User: A helix glutamate, met by both antibody chains, stands out in this site on an XRE family transcriptional regulator.

The target is: MEFETTIKERREAAGLTQAELAEAVGVTRQTILYVEKGEYNPSLELAWCIAREFDARIEDVFDLPETADDPM

The starting Fv is: VH: QVQLVQSGAEVKKPGASVKVSCKASGYTFPINAMNWMRQAPGQGLEWMGWIALLDRAATYADKFQGRVTFTLDTSISTAYMELSRLRSDDTAVYYCARRGSSPLPGSALGIWGQGTLVTVSS VL: DVVMTQSPLSLPVTLGQPASISCRSSQSLLYGGGRNYLHWYLQKPGQSPQLLIYEASNRFSGVPDRFSGSGSGTDFTLKISRVEAEDVGVYYCMQSLELPKTFGQGTKLEIK

Here is the predicted structure of the unmutated complex.
């Protein structure tokens, strides 16, 4: 599943490199690269860590496609 | 406060391996990365790489790729660095370090272990 | 790799006098938001390095205000306004903009 994120915009506004964000949330720089491009579906834990780094909610950082249905 | 306590000094012969431990203590053990550096006697500091604690994946500096392995035992809050096929020029003090708590930006390494001397001699 | 060059490599100083250490990087360490990914450490004799200054100019917690950092881009300076005996050791700059993280060669500060 591909999705849109605001990670790159938020990271750049905060003046963070991909390597610094990666170090902060405990992943590799490559993982941040792929998540920013929407080419990697993060675990819930990773999504939470990224969102918390920006003092935001997961749904504010990650935007799933409207045609994607999540089970309840 | 978070502290990093490393294992004791080691003496090894060329061709052997060494495994250095780095135990974090404190109630705020982080979910970020553990960095490893070394310092040869009378020389400067050299970054060896880091292990990302959440995805348990390592990034190695090119110089050490293929000889170093970073691992974790999260049940005892301990990171490990293993260096194989030791040579005399691997004699150094090895350090673990991590970034400090937010808002310490810029990947500055605010928390360091005490260092572990590894001596490689015939 | 980003090369970090310090000068001087040896710095004898009289107690109570100022000291200044230069660090130059092979590429700009300035990133978005005006942040410089340059940090200063002191390694006292027999100790591990300790953080003094992060992001070029910010003193780390507990660091005396006689230490100050300045500079941007490729040229950075650490200053000690009045050197005390406890300031003896080797000073390192480190960049964290690019991997691998890299250090300067070190500046050994001694009391003459």

How do they fit together?

Expert: Every structure and binding verdict here comes from computation, with no experiment behind it. Numbering is sequential along each chain; antibody residues carry VH or VL, and all others are the target's.

That glutamate, Glu23, forms a salt bridge with VL Lys101, hydrogen-bonds to VH Asn35 and VH Ser107, and rests against VH Trp50. VL covers Gly15 to Thr17 and Glu20, while VH Leu54 and VH Asp55 make backbone hydrogen bonds with Gly26.

User: What happens in VH with glutamate in place of Phe29 and tyrosine in place of Asn32?

Expert: This mutant scores above the start and becomes the parent. VH Asn32 lies against Ala24, whereas the tyrosine reaches Val25, Gly26 and Cys49, so its ring may help by covering more surface. VH position 29 has no steady contact either way, though its contribution cannot be separated.

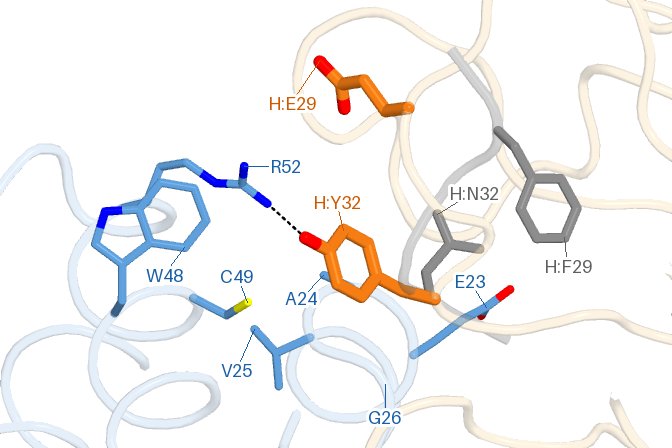
VH Tyr32 and VH Glu29 are shown with Val25, Trp48 and Cys49, with old side chains gray, new ones orange and target residues blue. Throughout, dashed lines are the polar contacts of just the one model drawn; the text goes by what most predictions agree on, which may be fewer bonds.

User: And glycine in place of VH Ile31, with asparagine in place of VL Gly32?

Expert: The modelled interaction gets stronger, and both mutations carry forward. VH Ile31 has no stable partner, while the glycine grazes Ala24 to Gly26 and Cys49. VH Pro30 now settles against Trp48 and Cys49 as VH Tyr32 loses its packing, suggesting that glycine lets the loop reseat. VL position 32 gives up a faint contact with Gly15.

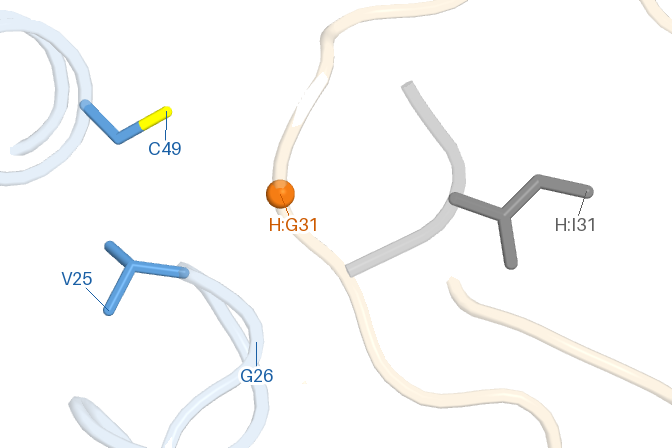
Glycine in place of VH Ile31 appears near Val25, Gly26 and Cys49, with the old binder laid onto the new pose.

User: How about arginine in place of VH Ser107 and tyrosine in place of VL Arg35?

Expert: That scores far below the parent. In the parent, VH Ser107 hydrogen-bonds to Glu20. Arginine only brushes it, and the bond from VH Gly106 goes too, so size may outweigh the attractive charge. VL Tyr35 lies against Ala14 and Gly15 but lacks the old hydrogen bond to the Ala14 backbone.

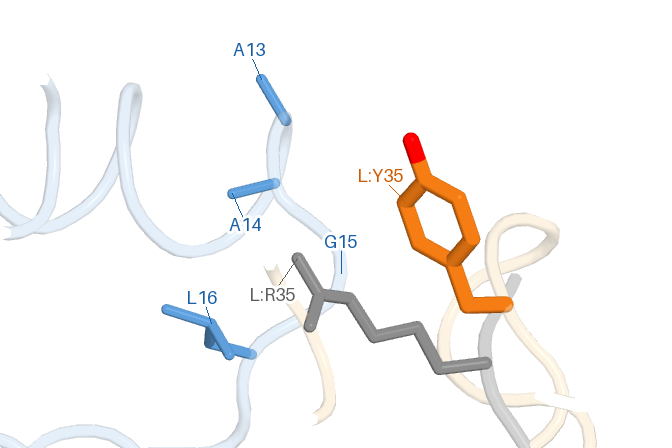
Tyrosine in place of VL Arg35 is drawn with Ala14, Gly15 and Leu16.

User: What about tyrosine in place of VH Ala52 and histidine in place of VH Ser107?

Expert: The modelled interaction gets much weaker. No reliable pose emerges, so the new contacts are unknown. VH Ala52 fits against Gly26 and Val27, where a ring may lack room, and histidine could disrupt the serine's bonds to Glu20.

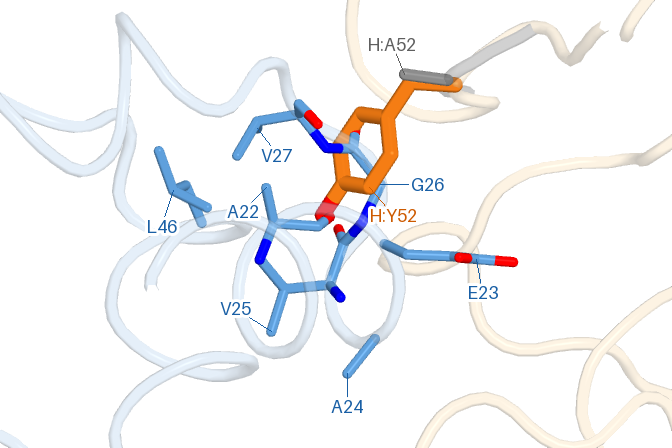
Tyrosine in place of VH Ala52 is laid onto the parent's pose near Gly26 and Val27.

User: Suppose there is valine in place of VH Pro30, aspartate in place of VH Tyr32 and asparagine in place of VL Tyr37?

Expert: The mutant scores below the parent. Valine gains a backbone bond to Arg52 but loses proline's contact with Trp48. Aspartate bonds to Ala24 through its backbone, yet brings negative charge near Glu23. VL Asn37 merely skims Glu20, without tyrosine's bonds to the Gly15 and Thr17 backbones. Any of these could contribute.

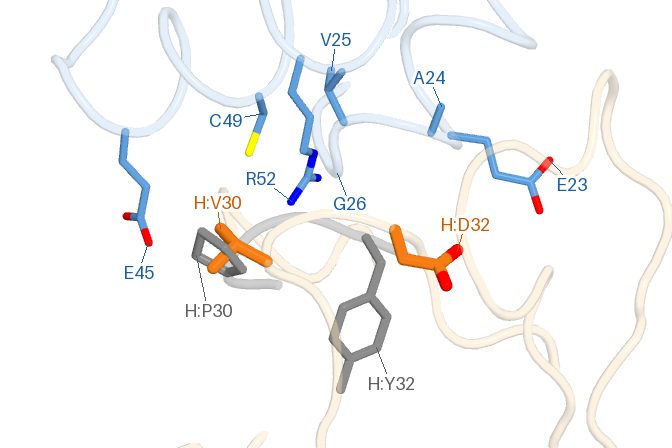
The new VH Val30 and VH Asp32 appear with Glu23, Glu45, Cys49 and Arg52.

User: What do phenylalanine in place of VH Leu54 and glutamate in place of VH Asp55 do?

Expert: Together they score far below the parent. Phenylalanine still meets Glu45 and Leu46, and glutamate keeps the bonds to Gly26, Thr28 and Thr31, losing only the packing against Thr28. The contacts do not explain so large a drop.

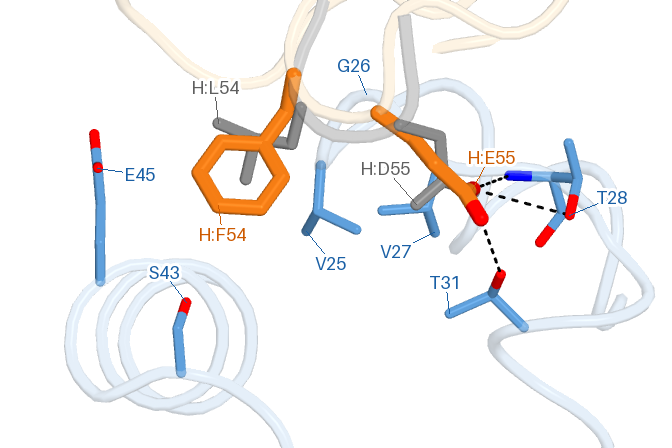
The new VH Phe54 and VH Glu55 are shown with Gly26, Thr28, Thr31 and Glu45.

User: And proline in place of VH Leu54, with glutamate in place of VH Pro105?

Expert: A much weaker modelled interaction results, with no trustworthy pose. Proline lacks a backbone NH and restricts the loop, which might spoil leucine's pairing with Gly26. VH Pro105 lightly touches Glu20, so glutamate there might be repelled.

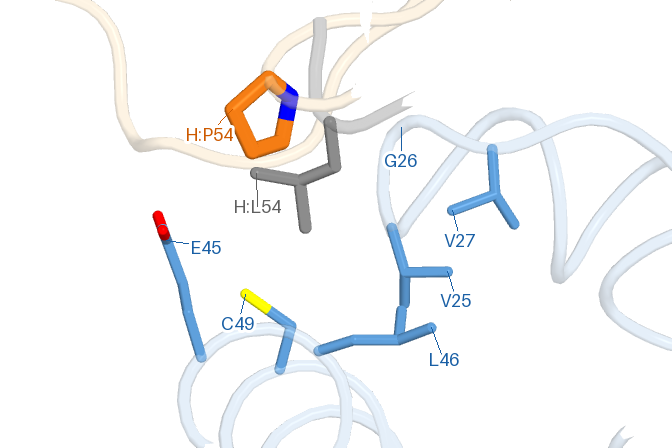
Proline in place of VH Leu54 is drawn with Gly26, Glu45 and Leu46.

User: How does phenylalanine in place of VH Tyr32 fare with valine in place of VH Leu54?

Expert: The pair scores below the parent. Phenylalanine keeps tyrosine's glancing contacts from Glu23 to Gly26. Valine retains the backbone bond but sits against Gly26 and Val27, perhaps too short to reach Glu45 and Leu46. VH Asp55 also loses a bond to Thr28.

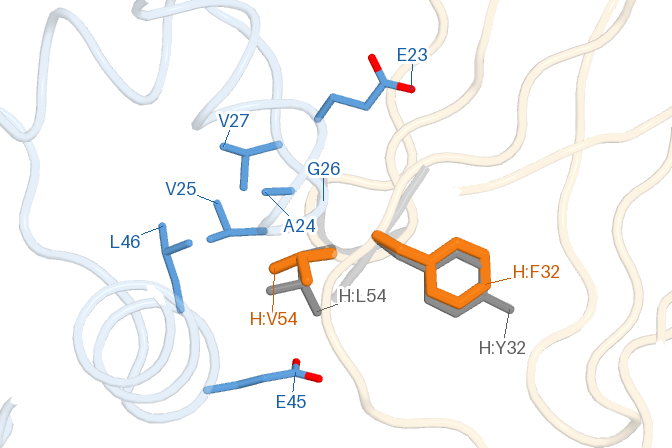
The new VH Val54 and VH Phe32 appear with Gly26, Val27, Glu45 and Leu46.

User: What of glutamine in place of VH Tyr32 and threonine in place of VH Ser107?

Expert: The modelled interaction gets weaker. Glutamine adds a backbone bond to Ala24, but threonine rests on Glu20 without serine's hydrogen bonds. VH Asp55 also loses its bonds to the Thr28 and Thr31 side chains, and these losses plausibly outweigh the gains.

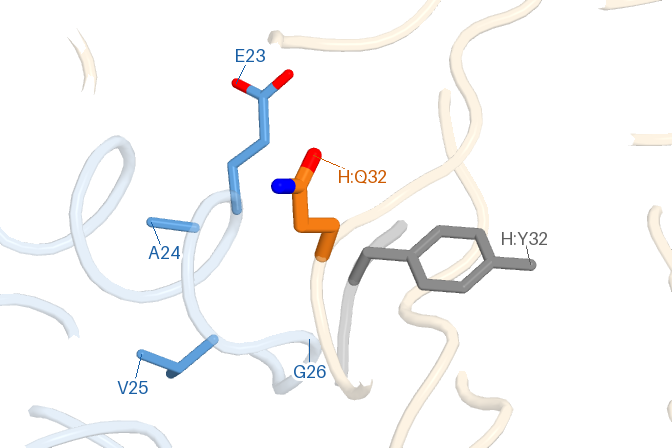
Glutamine in place of VH Tyr32 is shown beside Glu23 to Gly26.

User: And threonine in place of VH Tyr32, with tryptophan in place of VL Tyr31?

Expert: This scores below the parent. Tryptophan covers Gly15 to Thr17 just as tyrosine does, and threonine gains a backbone bond to Ala24. The cost may lie elsewhere: VH Ala33 stops packing against Glu23, and VH Asp55 loses part of its hold on Thr28.

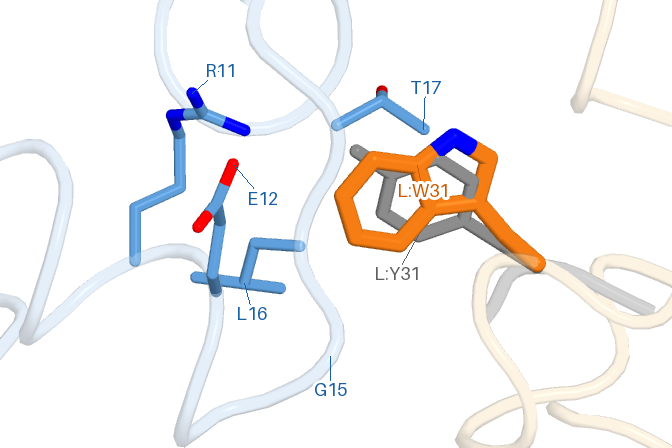
Tryptophan in place of VL Tyr31 is drawn with Gly15, Leu16 and Thr17.

User: What about asparagine in place of both VH Ser107 and VL Tyr31, plus threonine in place of VL Tyr37?

Expert: The mutant scores above the parent and replaces it. VH Asn107 hydrogen-bonds to Glu23 instead of Glu20, while VL Asn31 trades ring packing for bonds to Glu20 and the Gly15 backbone. VH Glu29 also gains contact with Trp48. This arrangement seems to compensate for real losses: VL Thr37 only grazes Glu20, lacking tyrosine's bonds to Gly15 and Thr17, and VH Asn35 and VH Gly106 lose their bonds to the glutamates.

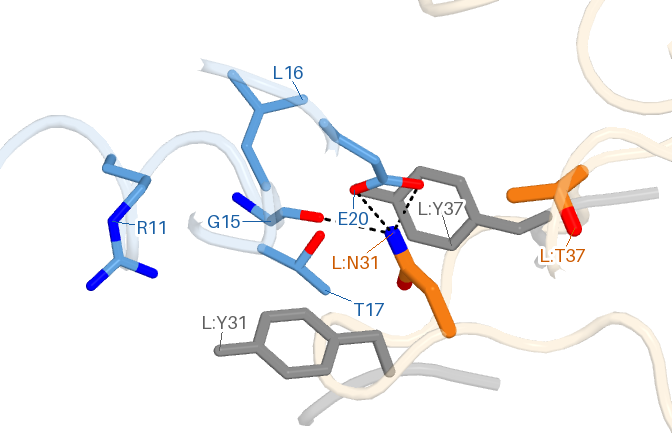
The new VL Asn31 and VL Thr37 appear with Gly15, Thr17 and Glu20.

User: In VH, what follows from glutamine in place of Tyr32, asparagine in place of Ala33 and tyrosine in place of Trp50?

Expert: They weaken the modelled interaction. Glutamine makes a backbone bond to Val25, asparagine meets Glu23 more fully than alanine does, and tyrosine keeps tryptophan's contact with Glu23. Apart from VH Glu29 leaving Trp48, the contacts offer little explanation.

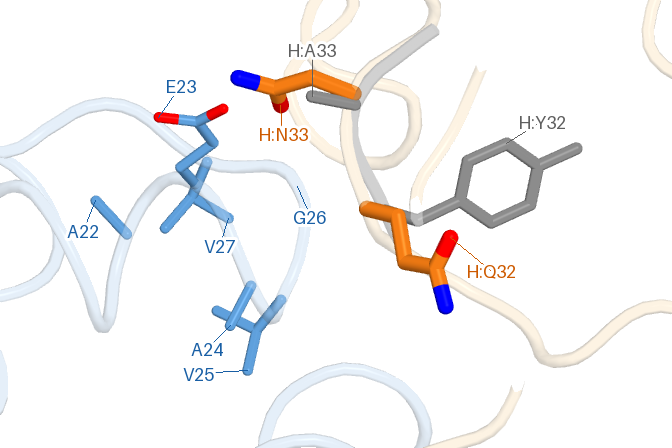
The new VH Gln32 and VH Asn33 are shown with Glu23, Val25 and Gly26.

User: How about arginine in place of VH Asp55 and glycine in place of VH Leu104?

Expert: That scores far below the parent. Arginine keeps the bonds to Gly26 and Thr31 and reaches Tyr40, but loses all of aspartate's contacts with Thr28, whose backbone and hydroxyl probably suit a short acceptor. Glycine removes a light touch on Glu53 and may also loosen its loop.

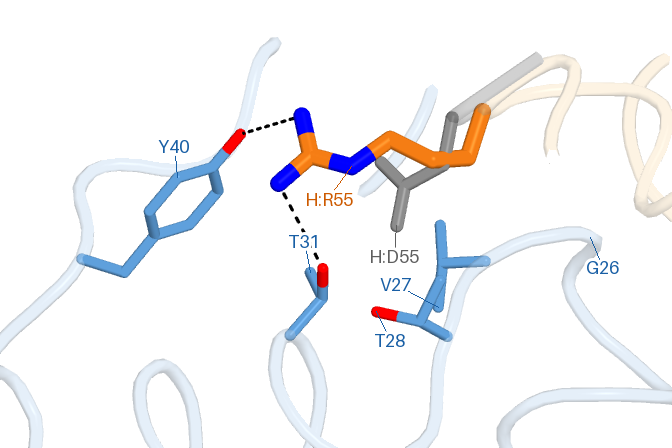
Arginine in place of VH Asp55 is drawn with Thr28, Thr31 and Tyr40.

User: And histidine in place of VH Asn107, with serine in place of VL Asn31?

Expert: The modelled interaction gets much weaker. Histidine leans on Glu20 instead of bonding to Glu23, and serine keeps the Gly15 bond but misses Glu20. Each glutamate loses a hydrogen-bond partner, a likely reason for the fall.

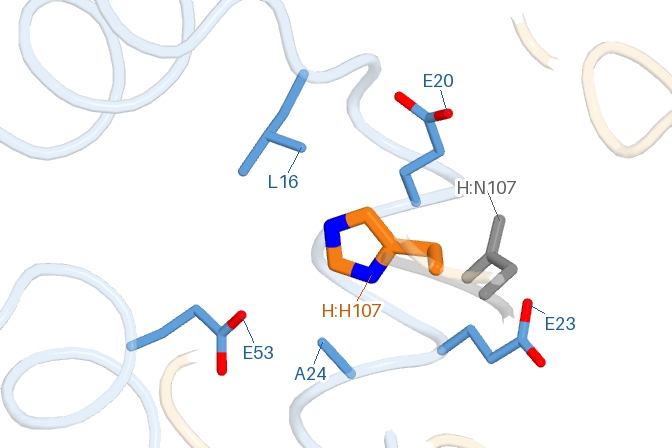
Histidine in place of VH Asn107 appears with Glu20 and Glu23.

User: What happens with arginine in place of VH Tyr32 and aspartate in place of VH Leu54?

Expert: The mutant scores far below the parent and has no dependable pose. Aspartate would put a negative charge where leucine lies against Glu45 and Leu46, so repulsion is plausible. The effect of arginine replacing the lightly touching ring is unclear.

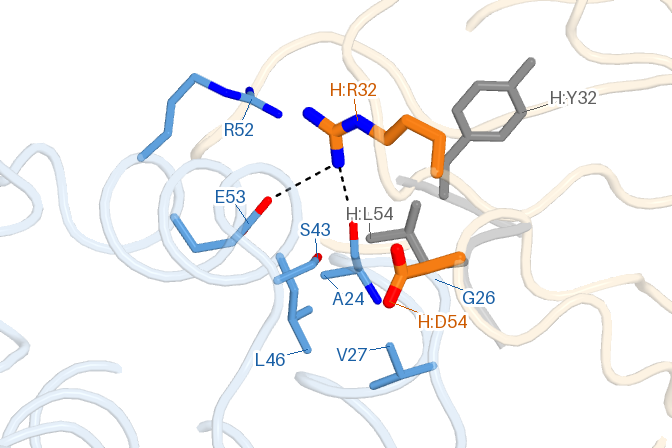
The new VH Asp54 and VH Arg32 are shown with Gly26, Leu46 and Arg52.

User: Which design is best overall, and what does this target want?

Expert: The best carries Glu29, Gly31, Tyr32 and Asn107 in VH, and Asn31, Asn32 and Thr37 in VL. It scores far above the start, with a confidently predicted interface.

Its sequence is: VH: QVQLVQSGAEVKKPGASVKVSCKASGYTEPGYAMNWMRQAPGQGLEWMGWIALLDRAATYADKFQGRVTFTLDTSISTAYMELSRLRSDDTAVYYCARRGSSPLPGNALGIWGQGTLVTVSS VL: DVVMTQSPLSLPVTLGQPASISCRSSQSLLNNGGRNTLHWYLQKPGQSPQLLIYEASNRFSGVPDRFSGSGSGTDFTLKISRVEAEDVGVYYCMQSLELPKTFGQGTKLEIK

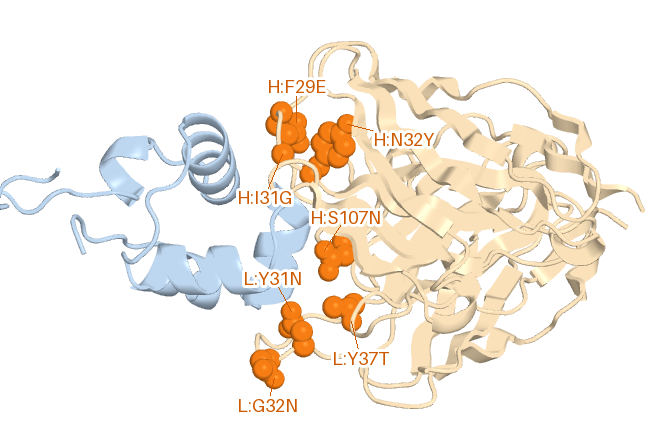
The whole complex shows the target in pale blue and the binder in pale orange, with side chains that differ from the start as orange spheres.

The predictions favor compact hydrogen-bond donors and positive charges around the helix glutamates: VH Asn107 and VL Lys101 for Glu23, and VL Asn31 and VL Arg35 for Glu20. VH Trp50 lies against Glu23, and VH Arg99 pairs with Glu53.

Around Gly26, they favor small VH Ala52, aliphatic VH Leu54 reaching Glu45 and Leu46, and short, acidic VH Asp55 bonding to Thr28 and Thr31. Near Trp48 and Cys49, they favor VH Pro30 followed by glycine and tyrosine.

No mutation appears alone, so individual preferences remain inferences. With that caution, the predictions favor avoiding bulk at VH 52, arginine or histidine at VH 107, longer side chains at VH 55, and rings, shorter branches or acids at VH 54.